The starting design is a 91-residue minibinder that lays two helices against an OsmC family peroxiredoxin from Flaviflexus, mostly along one target helix and the loop leading into it. All structures and effects on binding described here come from computation, and none has been tested experimentally.

Target sequence: MKAVRTGVREWIATNDRGAVVKIGDAEAPEVFSPGELLQLAAATCAGLSIDHRLTYALGEDIHVTLEVEPERVAGENRYSAIDTVFSLDLSSLSGEELERLLEKVHEAIERSCTVKRTLDATAESRHRLVDRPLGQRSAE

Starting binder sequence: NKKKKVSKRKLKKIKRYILFLLRIIRHAAKQGNLRMMKIVARRILKAAKKTGDEEIEKEARKLLDEVKKSGGKNGKKEEKLINKLMKVVRQ

This is the structural model for those sequences.
């Protein structure tokens, strides 16, 4: 995965599979901020982890939305929590079916959500600058 | 004493599950969704019993009793009970 600086405080990220993400400031138009990407990573990783459980219980055509509710630490410029709210129609399930689904959804997230497991542990983020003069790039 | 001693790891897993359920019932209470509140409150109590913690079980029972009694219409009391149980679980 790579990102290229495309302007002041702007990046375009790509992967090997043709996905593209525009990244910039939180209030800039038509981009995601790094904080929004972190929130979406937490939320959609949970969503992907539970997808089979939801479709098994409710069918493949279910309508599901999510909203992300971040909690911040005042004065520290960081999140204290990232809360994901999935909204869907559960009224077709019996009480017993719903209890089973809730247990299976929780277990799936706890076991399989890489982003949740990473955020709940102490992962270190590291950075370095590597000098790569533009005139020397073609010599390698 | 018939209560089973629960390992530290298992207790932590059960507590995380109770917190997960508490967030669900809090949202159901805001929606006035009595069916969801009753189902989730019963499940919270079942999970609370597995902790072996008398305070957690007591507060979970109070929450279920209030949901049944009020029919989901006493949102302030339900919110207070949900918040108290969250604090107790996090101790």
């Amino acid at each position: 995965m790579k990102a290229v600086r495309t302007g002041v405080r702007e990046w375009i990220a790509t992967n090997d599979r043709g996905a593209v993400v525009k990244i910039g400031d939180a209030e800039a138009p038509e981009v995601f901020s790094p904080g929004e990407l972190l929130q979406l990573a937490a939320a959609t990783c949970a969503g992907l982890s539970i997808d089979h459980r939801l479709t098994y219980a409710l069918g493949e055509d279910i309508h599901v939305t999510l909203e992300v509710e971040p909690e911040r630490v005042a004065g520290e410029n960081r999140y204290s929590a990232i809360d994901t709210v999935f909204s869907l129609d559960l009224s077709s399930l019996s009480g017993e079916e719903l209890e089973r689904l809730l247990e299976k959804v929780h277990e799936a997230i706890e076991r399989s959500c890489t982003v949740k497991r990473t955020l709940d542990a102490t992962a270190e983020s590291r950075h370095r600058l590597v000098d790569r003069p533009l005139g020397q790039r073609s010599a390698e | 004493n018939k209560k089973k001693k629960v390992s530290k790891r298992k207790l932590k897993k059960i507590k995380r599950y109770i917190l997960f359920l508490l967030r669900i019932i809090r949202h159901a209470a805001k929606q006035g969704n009595l069916r969801m509140m009753k189902i989730v409150a019963r499940r919270i109590l079942k999970a609370a019993k597995k902790t072996g913690d008398e305070e957690i079980e007591k507060e979970a029972r109070k929450l279920l009793d209030e949901v049944k009694k009020s029919g989901g219409k006493n949102g302030k009391k339900e919110e207070k009970l949900i918040n108290k149980l969250m604090k107790v679980v996090r101790q």

From the binder's first helix, Tyr17 rests against target Glu103 and His106, Phe20 lies on target Leu102 and His106, and Arg16 forms a salt bridge with target Glu110. From the second helix, Arg35 hydrogen-bonds to the backbone of target Leu93, Met36 covers target Leu90 and Leu98, Ile39 meets target Gly95, Leu98 and Glu99, and Arg43 pairs with target Glu103.

Each variant is compared with the baseline, meaning the best design so far. Substitutions are always in the binder.

His27Gln: binding is predicted to hold steady. The histidine, in the first helix, only grazes Val85 on a target strand, whereas glutamine settles against it. That closer contact brings no clear benefit, and the starting design remains the baseline.

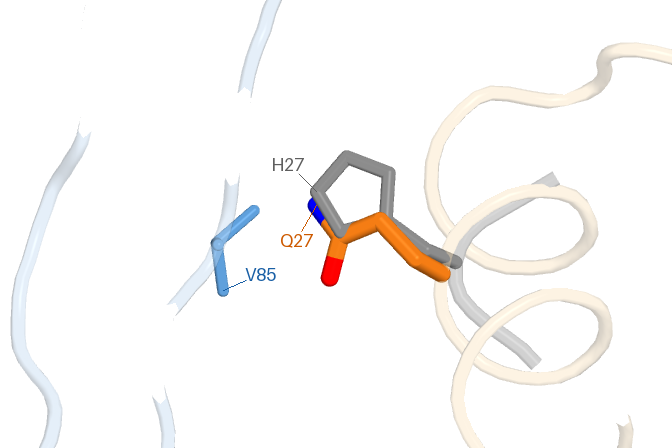
His27Gln beside target Val85, with the old side chain in gray, the new one in orange and the target residue in blue. In every panel, a dashed line is a polar contact in that particular model; the text goes by what most predictions agree on, which may be fewer bonds.

Swap in Arg35Leu and the modeled binder ends up much weaker. Arginine reaches from the second helix to the backbone of target Leu93, but a leucine side chain is shorter and cannot donate a hydrogen bond. The variant has no reliably placed complex, which suggests that this link to the loop helps anchor the binder. Arg35 stays.

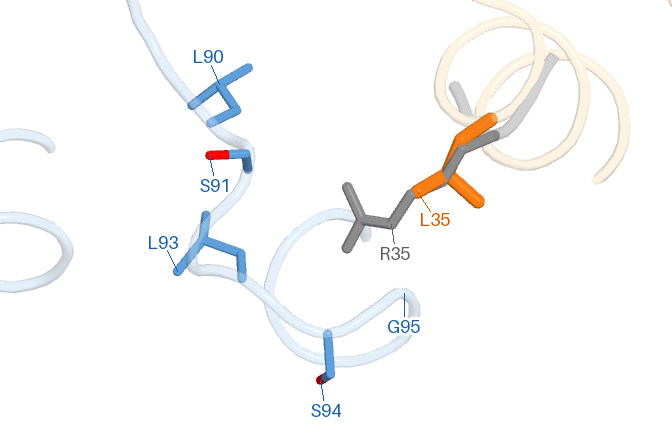
Arg35Leu near target Leu90, Ser91, Leu93, Ser94 and Gly95.

If you make Lys13Asp, Arg16Ser and Leu21Ile together in the first helix, predicted binding goes down. Ser16 hydrogen-bonds to target His106 in place of the salt bridge to target Glu110. Positions 13 and 21 remain marginal, brushing target His106 and Leu102 respectively. Binder Tyr17 gains a backbone hydrogen bond with target His106, while binder Phe20 loses contact with target Leu102. The missing charge pair is a plausible cause, though the three effects cannot be separated. None is kept.

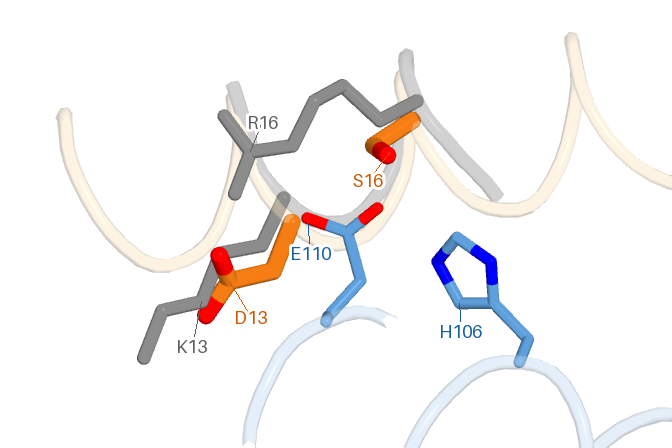
Arg16Ser and Lys13Asp with target His106 and Glu110.

With Leu21Tyr, the binder is expected to bind about as tightly as before. Leucine only skims target Leu102; tyrosine presses against target Leu102 and Glu103 and hydrogen-bonds to the latter's side chain and backbone. Binder Tyr17 and Arg43 also gain contacts with target Glu103, and binder Arg35 with the backbone of target Leu90. However, binder Phe20 comes away from target Leu102, and binder Met36 from target Leu90. The gains and losses may cancel, and the baseline stands.

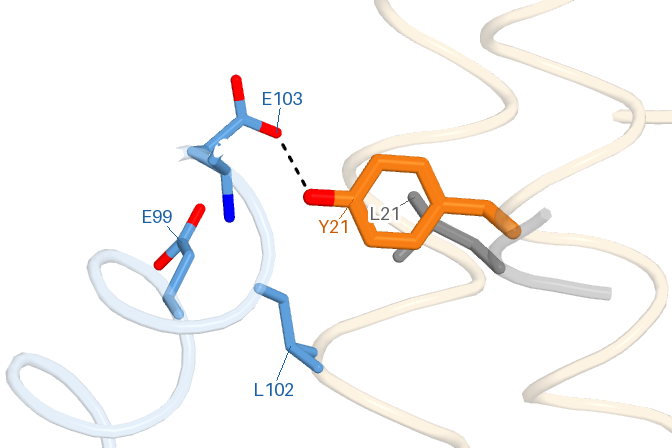
Leu21Tyr with target Glu99, Leu102 and Glu103.

Arg16Ser, Phe20Gln and Arg35Tyr: predicted binding deteriorates sharply. These replace the residues that pair with target Glu110, cover target Leu102 and His106, and bond to the target loop. No dependable binding arrangement emerges, so there are no new contacts to interpret. With three interactions disturbed at once, the blame cannot be apportioned, and the set is dropped.

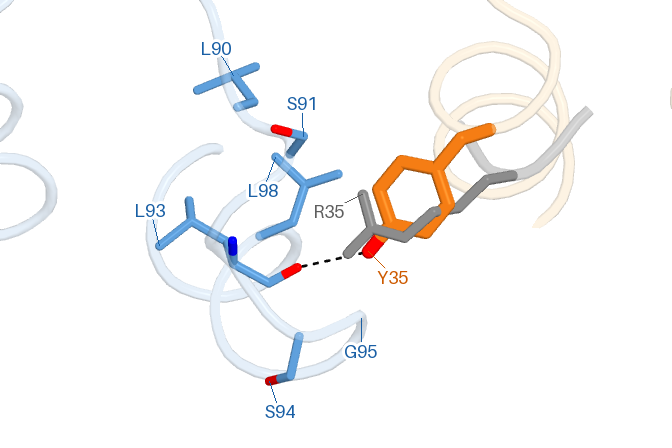
Arg35Tyr beside target Leu90, Ser91, Leu93, Ser94, Gly95 and Leu98.

Swap in Phe20Met alone and the result is a far weaker binder by prediction. Phenylalanine offers a flat, rigid ring to target Leu102 and His106. Methionine is also hydrophobic, but it is flexible and has no aromatic face, and the binder's placement becomes uncertain. We can infer that this position needs shape as well as hydrophobicity. Phe20 is retained.

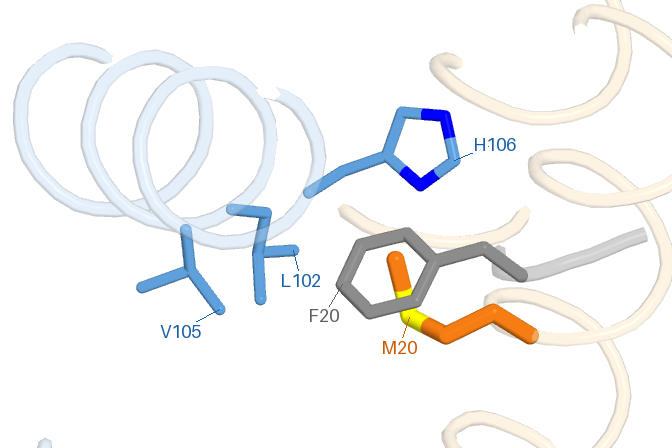
Phe20Met with target Leu102, Val105 and His106.

If you make Tyr17Gly, Phe20Lys and Ile24Met, modeled binding falls steeply. Both first-helix rings that meet target His106 disappear, while the original Ile24 has only a glancing contact with target Leu102 to lose. Glycine also tends to destabilize helices, and lysine brings charge to a largely nonpolar spot. The complex is too uncertain to read, and losing Phe20 could be enough to explain that. The baseline is unchanged.

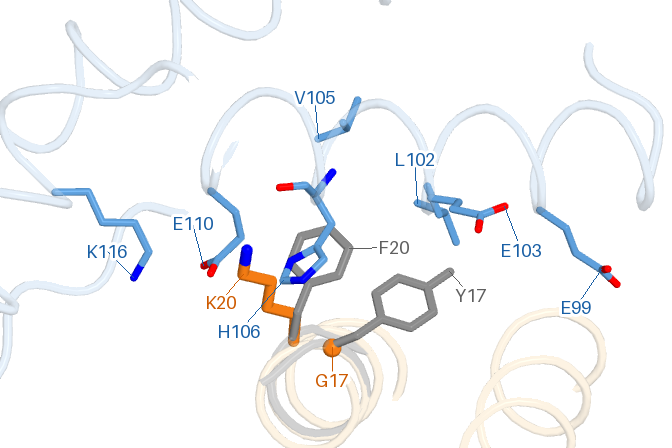
Phe20Lys and Tyr17Gly, superimposed on the earlier design's pose, near target Leu102, Glu103, His106 and Glu110.

With Phe20Leu, Arg23Asn and Arg35Phe, the binder is expected to bind much less tightly, and no convincing docked position is found. The ring at 20 and the hydrogen-bond donor at 35 both go, and each position has already proved sensitive to a single substitution. We therefore learn little about Arg23, which sits in the first helix, just within reach of target Asp83. Nothing is carried forward.

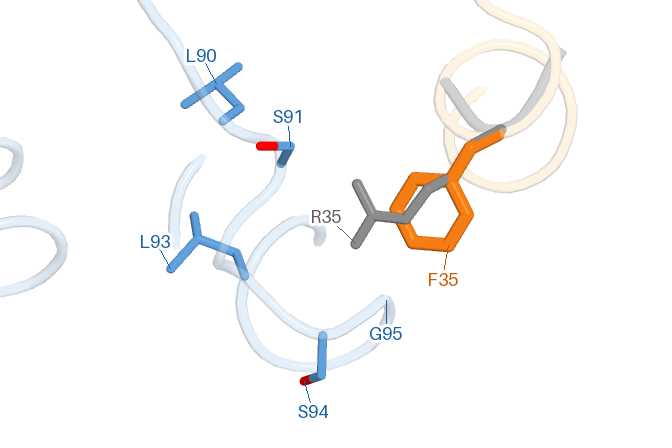
Arg35Phe, overlaid on the earlier design's pose, beside target Leu90, Ser91, Leu93, Ser94 and Gly95.

Lys2Asn, Arg16Lys and Asp53Ser: computed binding is essentially unchanged. Positions 2 and 53 lie in binder loops and make no lasting target contact before or after. Lys16 preserves the salt bridge to target Glu110, so a long, positively charged side chain seems sufficient here. With no gain, the baseline stays.

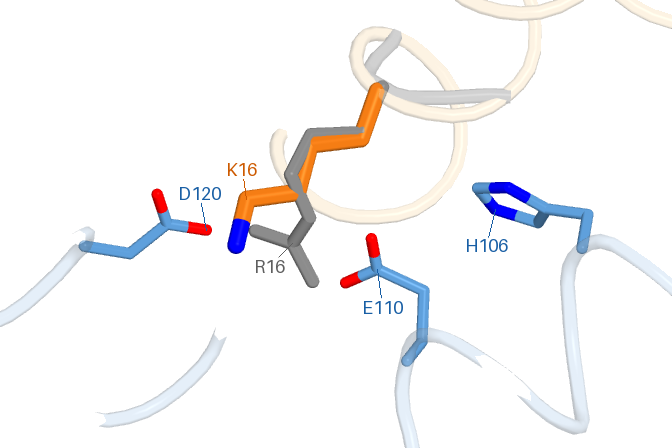
Arg16Lys with target His106, Glu110 and Asp120.

Swap in Met36Val and the design is predicted to bind much like the baseline. Methionine extends from the second helix to target Leu90 and Leu98, whereas the shorter valine keeps no consistent contact with the target. This hydrophobic contact looks useful in the structure but appears dispensable. The substitution is not adopted.

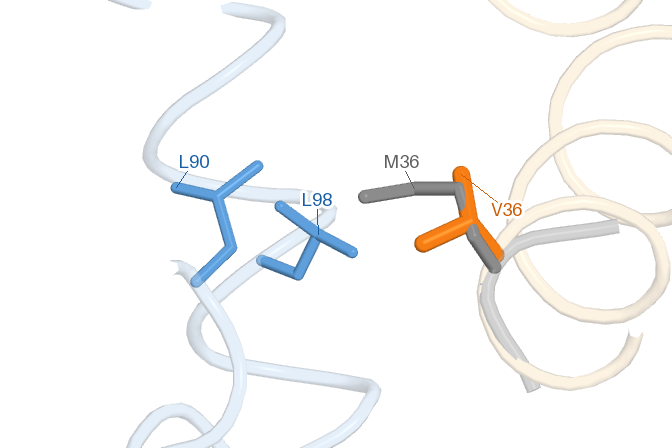
Met36Val with target Leu90 and Leu98.

If you make Lys10Glu, predicted binding stays put. This first-helix position has no persistent target contact with either side chain, which probably explains why even a charge reversal is tolerated. The baseline keeps its lysine.

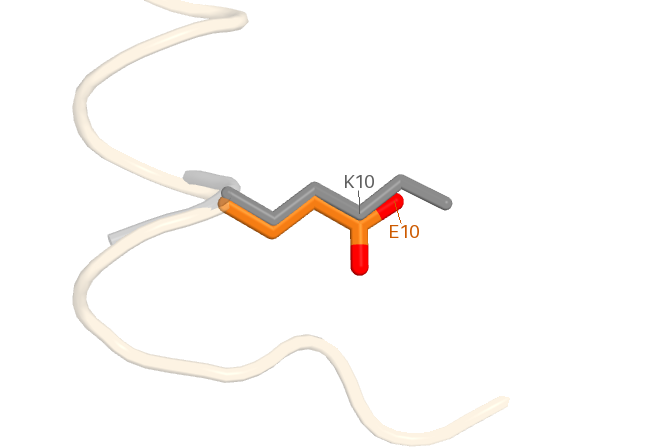
Lys10Glu, with no target residue near enough to be drawn.

With Ile24Thr, His27Gln and Gln31Val, the binder is expected to bind more tightly. All three lie in the first helix. Thr24 only brushes target Leu102, as isoleucine does, Gln27 again closes onto target Val85, and position 31 stays clear of the target. Binder Met36 loses its contacts with target Leu90 and Leu98. These contacts do not explain the gain, and since His27Gln alone is neutral, the credit belongs to the set. This variant becomes the baseline.

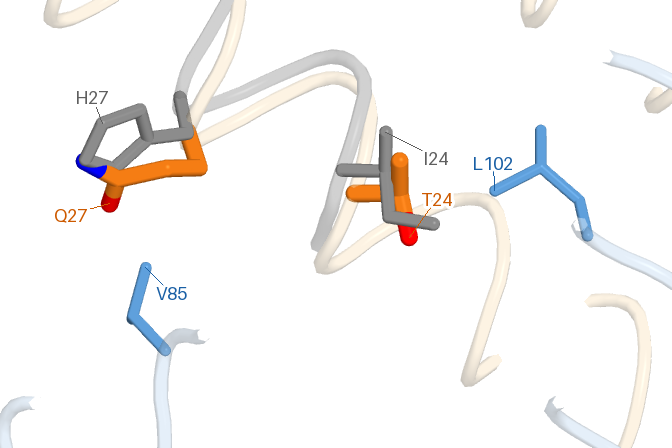
His27Gln and Ile24Thr with target Val85 and Leu102.

Lys46Leu: binding is predicted to stay level with the new baseline. There, Lys46 in the second helix forms a salt bridge with target Glu99. Leucine makes no regular target contact, but binder Arg43 switches its salt bridge from target Glu103 to Glu99. That rearrangement may compensate for the missing lysine. Lys46 is kept.

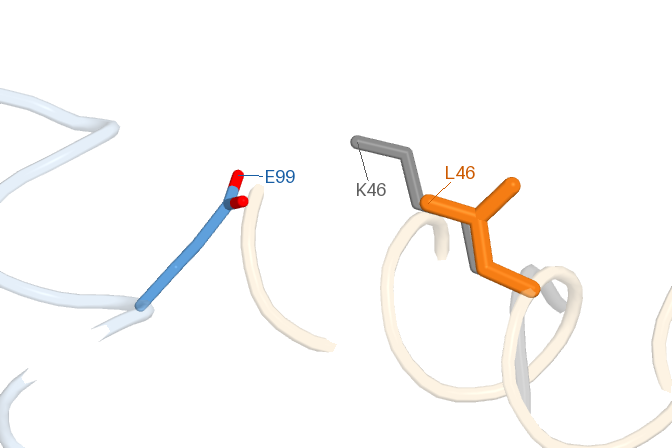
Lys46Leu with target Glu99.

Swap in Arg43Ala and the modeled binder ends up stronger. The salt bridge from the second helix to target Glu103 is gone, and the small alanine sits against target Glu99. Binder Leu21 now packs against target Leu102, while binder Ile39 loses touch with target Glu99. Exposed salt bridges often contribute little because water competes for both charges, and removing the long arginine may let the helices seat better. Arg43Ala joins the baseline.

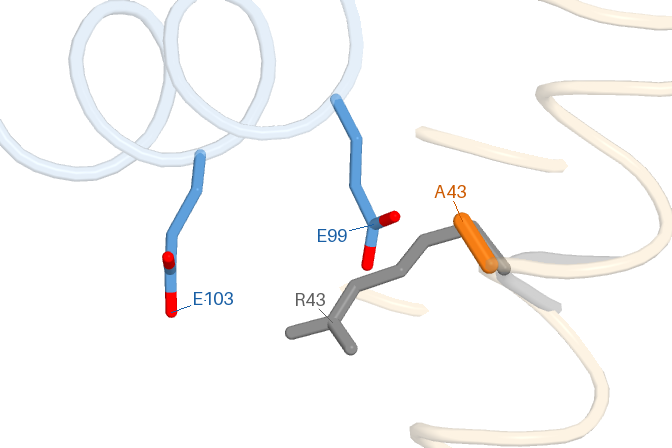
Arg43Ala with target Glu99 and Glu103.

If you make Tyr17Glu, Phe20Leu and Ala43His, predicted binding drops a long way. The substitutions remove both rings from around target His106, put a negative charge where tyrosine meets target Glu103, and add bulk beside target Glu99. Any of these could hurt, and the model offers no trustworthy complex to distinguish them. The result fits the earlier losses whenever position 20 is not aromatic. The baseline is retained.

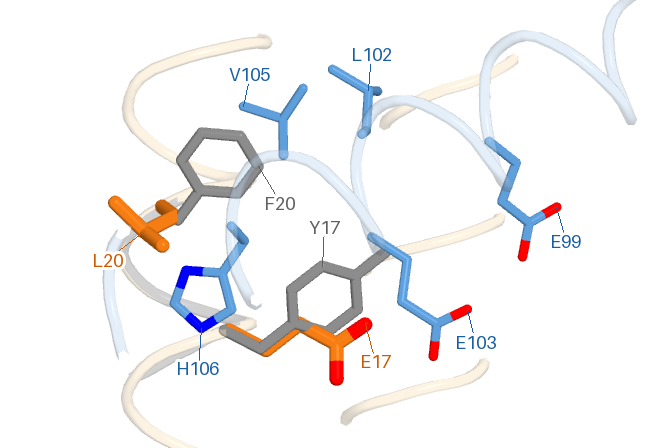
Tyr17Glu and Phe20Leu, placed on the earlier design's pose, with target Glu99, Leu102, Glu103, Val105 and His106.

With Phe20Tyr, the binder is expected to bind just about as tightly. Tyrosine preserves the ring's contacts with target Leu102 and His106 and adds a hydrogen bond to the backbone of target Leu102, while binder Leu21 slips off that residue. The shared aromatic ring appears to be what counts, with no net benefit from the hydroxyl. Phe20 remains.

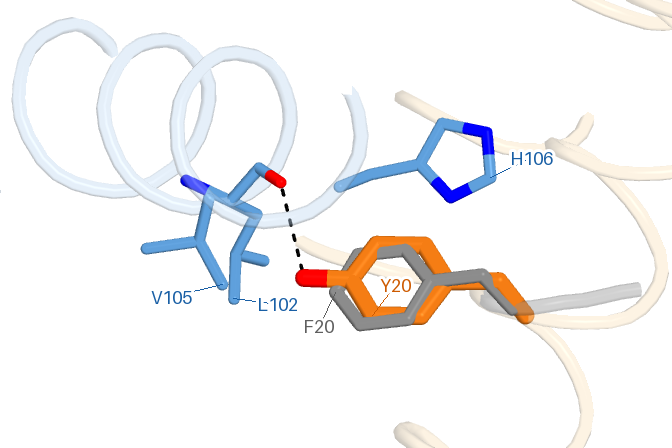
Phe20Tyr with target Leu102, Val105 and His106.

The best design overall thus carries Ile24Thr, His27Gln, Gln31Val and Arg43Ala. It is predicted to bind far better than the starting design, and its interface is modeled with confidence.

Final binder sequence: NKKKKVSKRKLKKIKRYILFLLRTIRQAAKVGNLRMMKIVARAILKAAKKTGDEEIEKEARKLLDEVKKSGGKNGKKEEKLINKLMKVVRQ

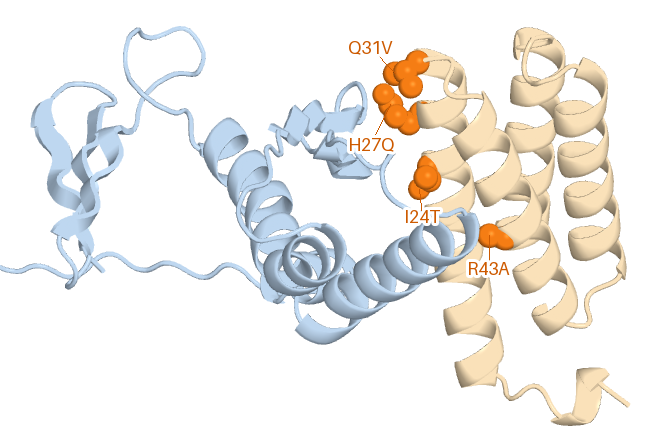
The whole final complex, with the target in pale blue, the binder in pale orange and the side chains that differ from the start as orange spheres.

For this target, the predictions favor two anchors above all: an aromatic ring at binder position 20, either phenylalanine or tyrosine, against target Leu102 and His106, and arginine at binder position 35 to hydrogen-bond to the backbone of target Leu93. They also support arginine or lysine at binder position 16, opposite target Glu110, and prefer a small alanine to arginine at binder position 43, beside target Glu99.

Around these, the favored design keeps Tyr17 against target Glu103 and His106, Leu21 against target Leu102, Ile39 against target Gly95 and Leu98, and Lys46 paired with target Glu99. Its Thr24, Gln27 and Val31 are best carried together, with the glutamine resting on target Val85. The predictions argue against a nonaromatic residue at binder position 20 or a hydrophobic replacement for binder Arg35, and they give no reason to add salt bridges or hydrogen bonds merely for their own sake.